Side-chain swaps in a nanobody against a rhodanese domain-containing protein

The target is a rhodanese domain-containing protein from Pseudomonadota, possibly a single domain of it: MGFKALLGRANTEIETISVDDAKDHLASKDVLFIDVRETQEVQNTGGLPGHVHVPRGFLEFIADPESPMHKPELSSGKRLVLYCASGGRSALAAKTLQDMGITDVCHIAGGYTAWVESGGPTE

The starting nanobody, numbered sequentially rather than by an antibody scheme: EVQLVESGGGLVQPGGSLTLSCAASGFTFSIYAMAWYRQAPGKKRELVAFIRDDGLIGYMDSVKGRFTISRDNAKNSVYLQMNSLRAEDTAVYYCAAKGTGRTRLSWGQGTLVTVSS

Here is the predicted structure of the unmutated complex.
């Protein structure tokens, strides 16, 4: 199974939101933005205001409350809104979280690139 | 019910300043996040700035460094200080409020800002 098939399956099962919908979540304390890009990407560009950085390669270990790497913010009851550069990594990440039983998740179509092109706030 | 009333709009010259105010009632203001949106003629409504109850603030790139959002929980009010105004800032400005949970944004009626010489 190749990456297109994995993305196709993920996209049928996960919730995807637009950049405009994600902007409406900026004001909400019940939402947590999760940047799944590599550390260097975030250092080079910044991210969404208030984001928590969870590199895709550590996602499962950071999200699981039983892991010593767990970040408590991810089990706080907030809706998790994932993003990466263009939406591919975050779609797979959202699917992974659903498979782990973390179901109040979605991801941003077009990722950080679309966010910046729209003039969205960054930190 | 949530009520949001904007004021302070008007005609101003390029480079000028205006302060918008939004008076809120009908909810526990201190636990709501507040935002300003604007809608220019022929364009969709866009976020301008937000301020959360926990103090997180953000601005659209187009206004960063020129606009300042603030809130006064004692007066149930949110403000937008607009400096160095440009013609492209001409729009109807809307106050918006977001409560806890998956509630929709609540909106005010809007106040018109016109930047023209």
């Amino acid at each position: 199974m190749g990456f297109k098939a994995l993305l196709g399956r993920a996209n049928t099962e996960i919730e995807t939101i637009s950049v405009d919908d994600a902007k409406d979540h900026l004001a909400s304390k019940d939402v947590l933005f999760i940047d799944v890009r590599e550390t260097q990407e975030v250092q080079n560009t910044g991210g969404l205001p208030g984001h928590v950085h969870v590199p895709r390669g550590f996602l499962e270990f950071i999200a699981d409350p039983e892991s010593p790497m767990h970040k408590p913010e991810l089990s706080s009851g907030k809706r998790l809104v994932l993003y990466c550069a263009s939406g591919g990594r975050s779609a797979l990440a959202a699917k992974t979280l659903q498979d782990m039983g973390i179901t109040d998740v979605c991801h941003i179509a077009g990722g950080y690139t679309a966010w910046v092109e729209s003039g969205g706030p960054t930190e | 019910e949530v009520q949001l009333v904007e004021s302070g709009g008007g005609l101003v010259q390029p480079g000028g300043s205006l302060t918008l105010s939004c008076a809120a009632s009908g909810f526990t203001f201190s636990i709501y996040a507040m935002a300003w949106y604007r809608q220019a003629p022929g364009k969709k409504r866009e976020l301008v700035a937000f301020i959360r109850d926990d103090g997180l603030i953000g601005y659209m790139d187009s206004v960063k460094g020129r606009f300042t959002i603030s809130r006064d929980n004692a007066k149930n009010s949110v403000y937008l200080q607009m400096n160095s105004l440009r013609a492209e800032d001409t729009a109807v400005y809307y106050c918006a409020a977001k409560g806890t949970g998956r509630t929709r944004l609540s909106w005010g009626q809007g106040t018109l800002v016109t930047v023209s010489s």

All structures and outcomes here are computed predictions, not laboratory measurements.

Problem: Binder Thr100, in CDR3, only grazes target Asp30. Should T100S be avoided?

Solution: Not necessarily; it is predicted to be neutral. Serine grazes Asp30 too, suggesting that threonine's methyl group adds little. The starting design remains the incumbent, the best design so far and the parent of the next mutant.

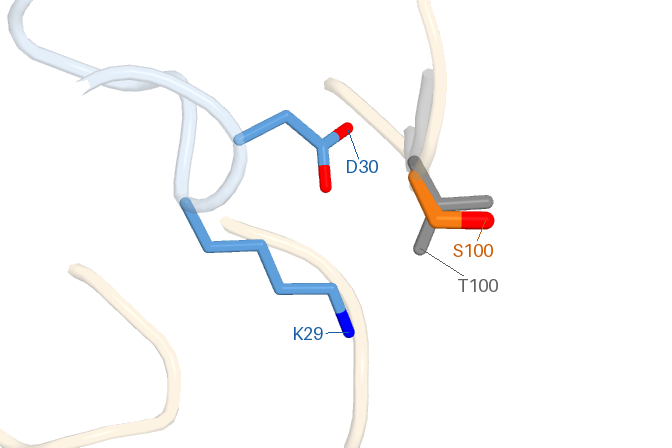
T100S near target Lys29 and Asp30, with the old side chain gray, the new one orange and target residues blue. Throughout, dashed lines are the polar contacts of just the one model drawn; a bond that most other predictions lack is treated as absent in the text.

Problem: Binder Gly58, in CDR2, brushes target Pro121. Should G58T be considered a gain-of-binding mutant?

Solution: No, predicted binding falls steeply, and glycine stays. The mutant cannot be placed reliably on the target. Perhaps there is no room for a branched side chain beside Pro121.

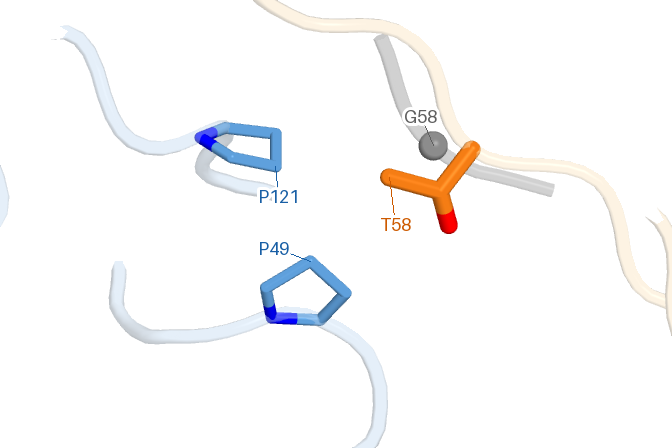
G58T with target Pro49 and Pro121.

Problem: Binder Ile31, in CDR1, just reaches target Lys29. Would I31L disrupt binding?

Solution: No, modelled binding looks undisturbed. A backbone hydrogen bond to Lys29 appears without evident benefit, so these similar hydrophobic residues seem interchangeable here. The incumbent keeps isoleucine.

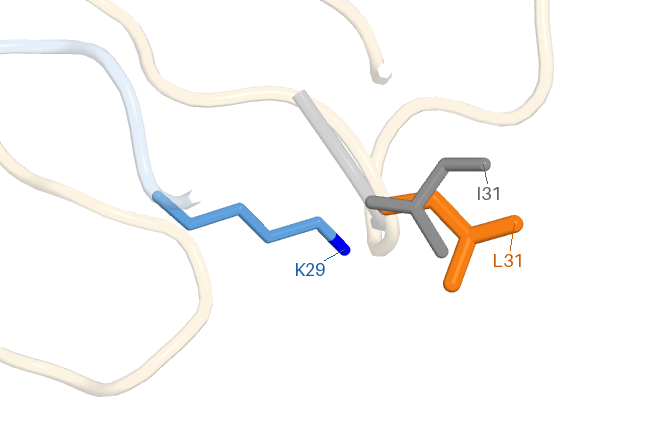
I31L with target Lys29.

Problem: Binder Asp53, in CDR2, lies against target Lys29 and forms a salt bridge with it. Does the D53W mutant hold onto the target as well as before?

Solution: No, it is predicted to hold on far less well and is dropped. No trustworthy complex emerges. Tryptophan removes the charge that complements Lys29 and adds considerable bulk, and either could be responsible.

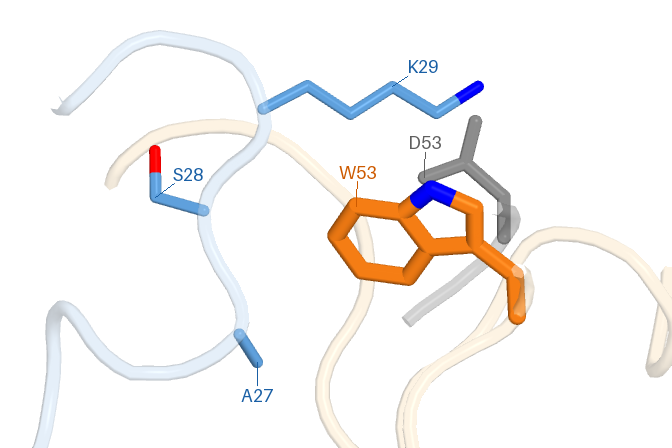
D53W with target Ala27, Ser28 and Lys29.

Problem: Binder Gly101, in CDR3, makes a backbone hydrogen bond to target Asp30. Gain, loss or no change from G101Y?

Solution: A predicted gain, and this mutant becomes the incumbent. Tyrosine keeps the backbone bond, rests against target His25, Asp30, Val31 and Arg79, and hydrogen-bonds to target Asp104. Elsewhere, binder Ile31 gains a backbone bond to target Lys29, and binder Arg102 no longer sits near the like-charged target Arg79. Binder Asp53 and Lys98 lose their packing against target Lys29 and Ser28, respectively. The added contacts may help, or replacing a flexible glycine may simply steady the loop.

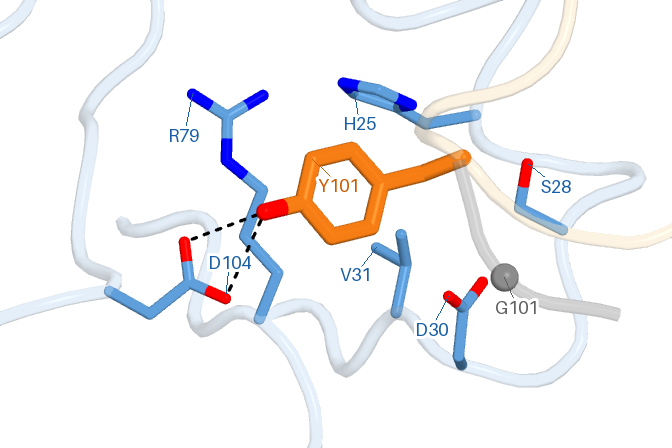
G101Y with target His25, Ser28, Asp30, Val31, Arg79 and Asp104, the old binder superimposed on the new pose.

Problem: Binder Arg52, in CDR2, leans on target Ala27 and lies near another positive charge, target Lys78. Should R52W be avoided?

Solution: Yes, predicted binding drops sharply, so arginine stays. The mutant finds no dependable position on the target. Any relief from charge repulsion is probably outweighed by the poor fit of a broad, rigid ring.

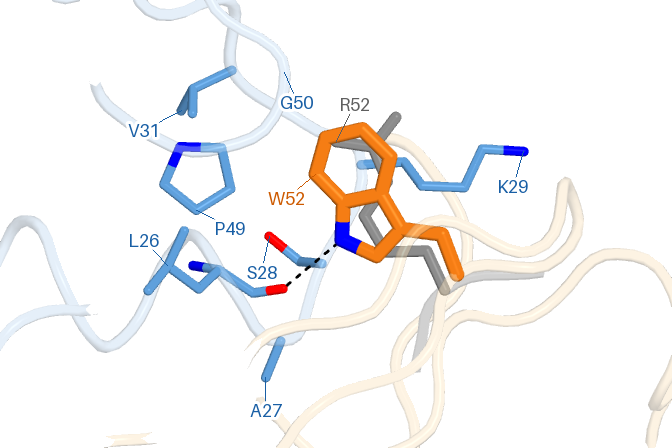
R52W with target Leu26 through Lys29, Val31, Pro49 and Gly50.

Problem: Binder Phe50, in CDR2, nestles against target Leu26, Ala27 and Pro49. Should F50T be considered a gain-of-binding mutant?

Solution: No, it suffers a large predicted loss and is set aside. Its placement is uncertain, but a small, polar threonine probably cannot cover this hydrophobic patch as the phenyl ring does.

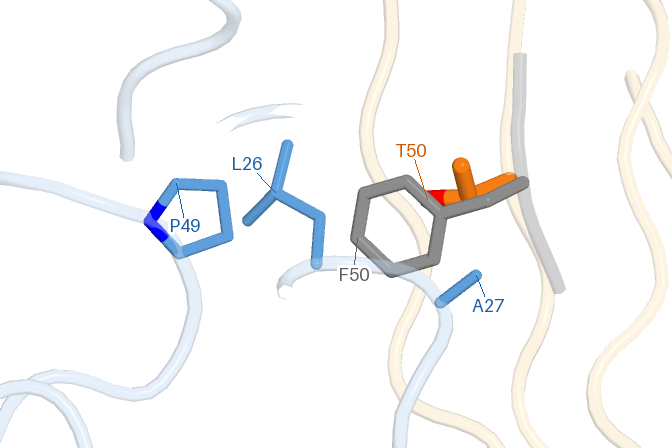
F50T with target Leu26, Ala27 and Pro49.

Problem: Binder Leu105, in CDR3, makes only faint contact with target Asp24 in the incumbent. Would L105Y disrupt binding?

Solution: No, it enhances predicted binding and joins G101Y in the incumbent. Tyrosine merely skims target Asp24 and Ala27, while binder Asp53 regains its packing against target Lys29. These small changes do not clearly explain the gain.

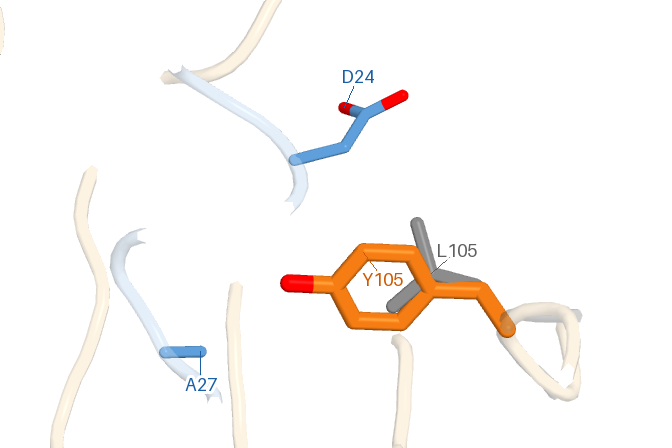
L105Y with target Asp24 and Ala27.

Problem: Binder Leu56, in CDR2, sits against Pro49 and Gly50 in a target loop. Does the L56F mutant hold on as well as before?

Solution: No, its computed hold is much weaker, and leucine stays. Phenylalanine meets Pro49 but not Gly50, and binder Phe50 loses its own contact with Pro49. The larger ring seems to upset the way two binder residues share this loop.

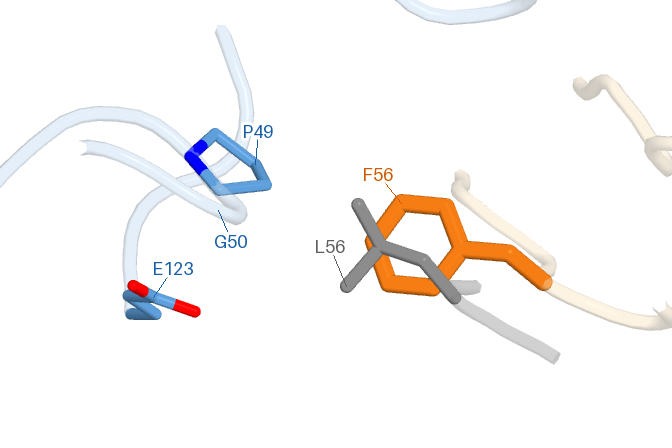
L56F with target Pro49, Gly50 and Glu123.

Problem: Binder Tyr59, in CDR2, lightly touches target Pro121. Gain, loss or no change from Y59I?

Solution: A predicted loss, so the incumbent stands. The light touch persists, and binder Arg52 gains a hydrogen bond to the backbone of target Ser28. However, binder Met60 loses contact with target Lys23 and Gly119, and binder Asp61 loses its backbone bond to that glycine. Tyrosine may matter mainly by positioning its neighbours.

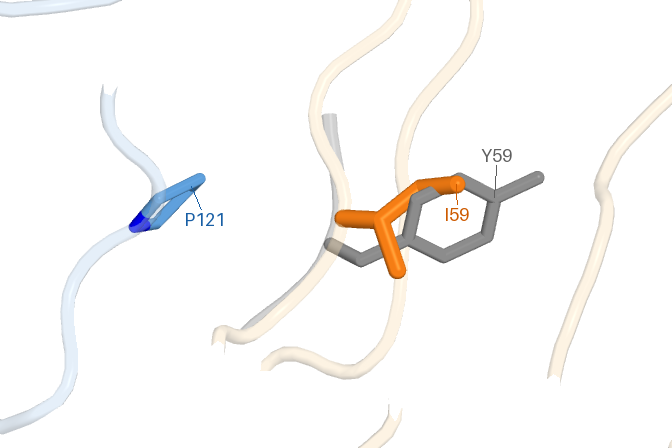
Y59I with target Pro121.

Problem: Binder Arg52 now lies along both Ala27 and Lys29 of the target. Should R52K be avoided?

Solution: Not necessarily; the prediction is neutral, and the incumbent keeps arginine. Lysine trades that packing for a hydrogen bond to the backbone of target Ser28. Binder Asp53 loses its packing against Lys29, but binder Gly99 gains a backbone bond there, and binder Thr100 and Tyr101 settle against target Asp30 and Asp104, respectively. Another long, flexible, positive side chain apparently serves about as well.

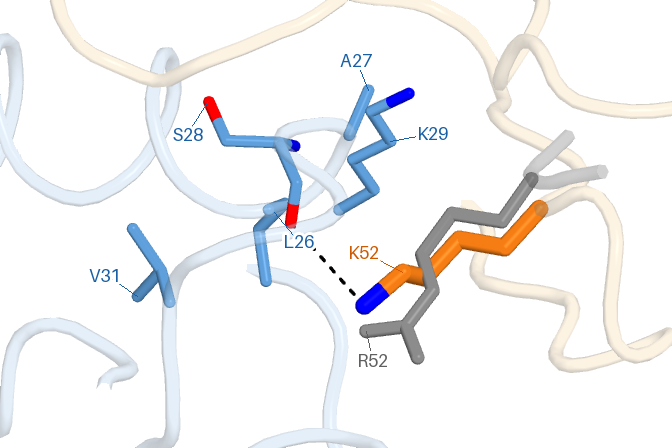
R52K with target Leu26 through Lys29 and Val31.

Problem: The same Arg52, still against target Ala27 and Lys29, becomes proline. Should R52P be considered a gain-of-binding mutant?

Solution: No, modelled binding is far worse, and the swap is discarded. No convincing bound arrangement is found. Proline lacks the reach and charge that arginine and lysine share, and it may also distort the CDR2 backbone.

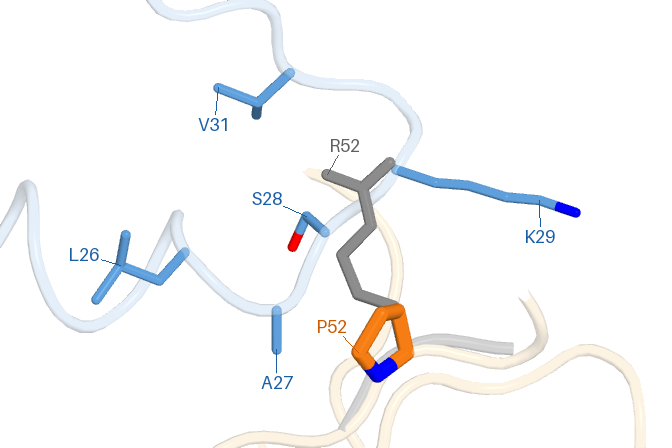
R52P with target Leu26 through Lys29 and Val31, the mutant superimposed on the earlier design's pose.

Problem: Binder Tyr101 contacts target His25, Asp30, Val31 and Arg79, with a backbone hydrogen bond to Asp30 and another hydrogen bond to target Asp104. Would Y101S disrupt binding?

Solution: No, predicted binding looks undisturbed, though tyrosine is retained. Serine gives up the ring's contacts but keeps the backbone bond and adds a hydrogen bond to Asp30. Binder Lys98 also bonds to the backbone of target Asp24. These bonds may compensate, or the earlier gain may owe more to replacing glycine than to adding a ring.

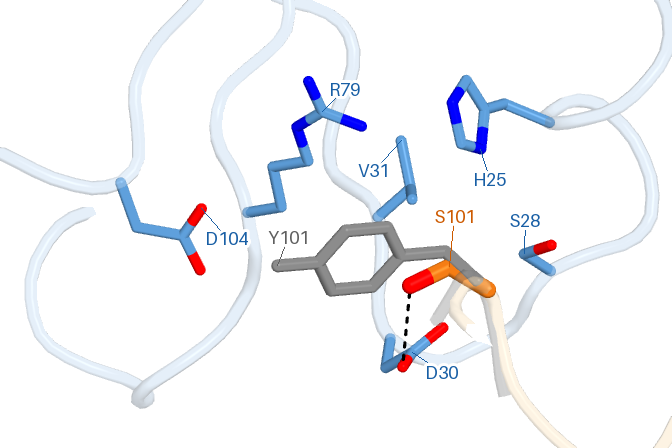
Y101S with target His25, Ser28, Asp30, Val31, Arg79 and Asp104.

Problem: Binder Ala33, in CDR1, rests on target Ala27. Gain, loss or no change from A33G?

Solution: A large predicted gain, and the swap enters the incumbent. Glycine hardly reaches Ala27, but binder Phe50 now contacts target Pro121, binder Arg52 bonds to the backbone of target Ser28, and binder Thr100 closes in on target Asp30. Removing a methyl group plausibly lets the surrounding surfaces fit more closely.

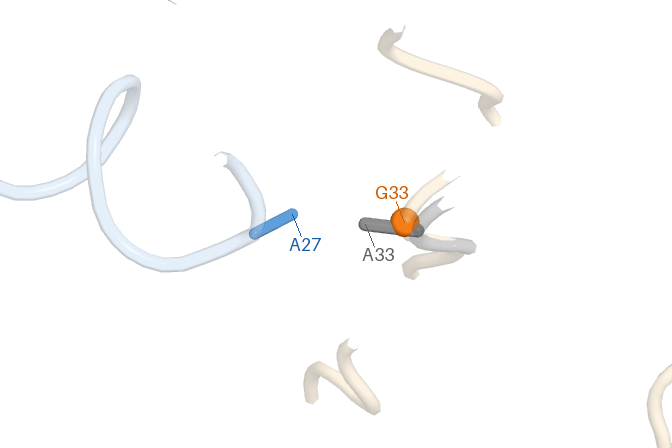
A33G with target Ala27.

Problem: Binder Phe50 now spans target Leu26, Ala27, Pro49 and Pro121. Should F50W be avoided?

Solution: Yes, computed binding drops heavily, and phenylalanine stays. Tryptophan adds a hydrogen bond to the backbone of Leu26 but loses Pro49. Binder Leu56 also parts from target Pro49 and Gly50, and binder Arg52 loses its bond to target Ser28. With threonine apparently too small and tryptophan too large, the site seems closely matched to phenylalanine.

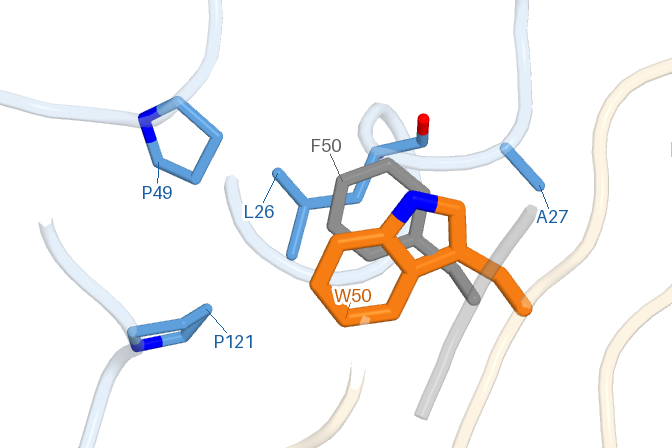
F50W with target Leu26, Ala27, Pro49 and Pro121.

Problem: Binder Thr100 now sits snugly against target Asp30. Should T100S be considered a gain-of-binding mutant in this setting?

Solution: No, its predicted effect is again neutral, and threonine stays. Serine replaces the packing with a hydrogen bond to Asp30, apparently an even trade.

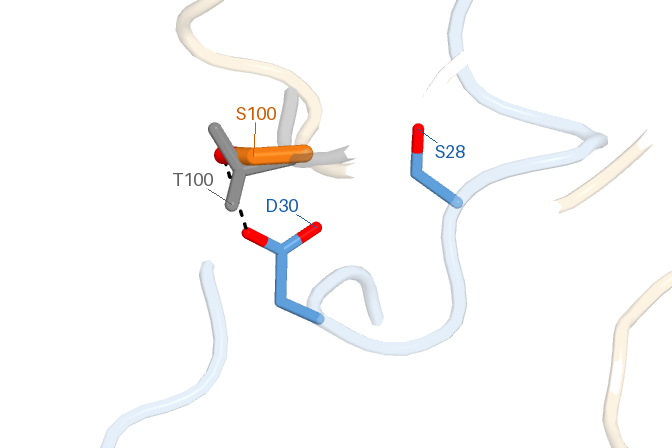
T100S with target Ser28 and Asp30.

Problem: Binder Tyr101 lies against target His25, Val31, Arg79 and Asp104, hydrogen-bonds to Asp104, and keeps its backbone bond to target Asp30. Would Y101W disrupt binding?

Solution: No, binding is expected to stay about the same, and the incumbent is unchanged. Tryptophan keeps the backbone bond and covers His25, Asp30, Val31 and Arg79, but not Asp104. Binder Arg52 loses its bond to target Ser28, and binder Thr100 its packing against Asp30. The position seems tolerant, perhaps because the backbone bond survives each swap.

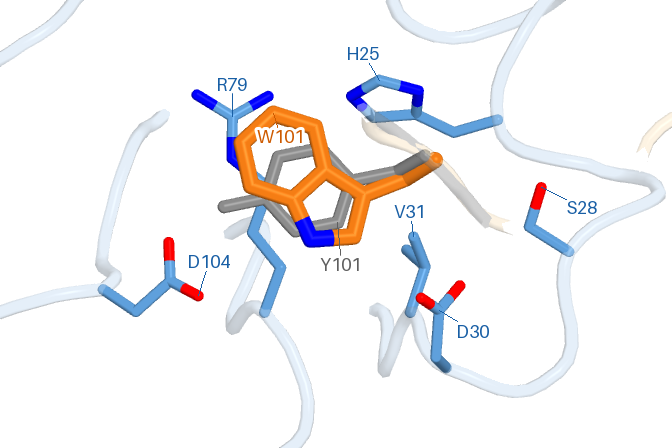
Y101W with target His25, Ser28, Asp30, Val31, Arg79 and Asp104.

The best design overall carries A33G, G101Y and L105Y. Its interface is modelled with confidence, and it is predicted to bind far better than the starting nanobody.

Its sequence: EVQLVESGGGLVQPGGSLTLSCAASGFTFSIYGMAWYRQAPGKKRELVAFIRDDGLIGYMDSVKGRFTISRDNAKNSVYLQMNSLRAEDTAVYYCAAKGTYRTRYSWGQGTLVTVSS

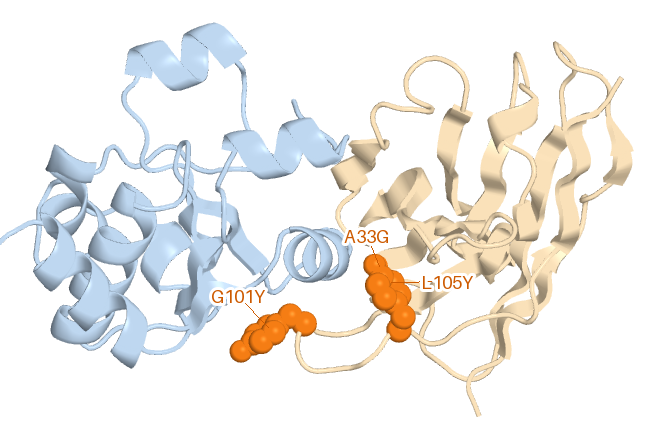
The final complex, with the target pale blue, the binder pale orange and the side chains that differ from the start as orange spheres.

The predictions favor a binder that fits CDR2 closely against the target's loops. Binder Phe50 and Leu56 supply hydrophobic side chains of suitable size around target Pro49. Binder position 52 favors a long, positive arginine or lysine beside target Leu26 through Lys29, and binder Asp53 offers a negative charge to Lys29. Glycine is preferred at binder positions 33 and 58, and tyrosine at 59, where it appears to support the contacts of binder Met60 and Asp61. In the framework, binder Tyr37 and Lys44 pair with target Asp24 and Asp20, though no swap tests them.

CDR3 looks more forgiving. Threonine or serine serves at binder position 100, tyrosine beats glycine at 101 with serine and tryptophan about as good as tyrosine, and tyrosine beats leucine at 105. The predictions disfavor adding bulk at binder positions 50, 52, 53, 56 or 58, shrinking Phe50 to threonine, placing proline at 52 and trading Tyr59 for isoleucine.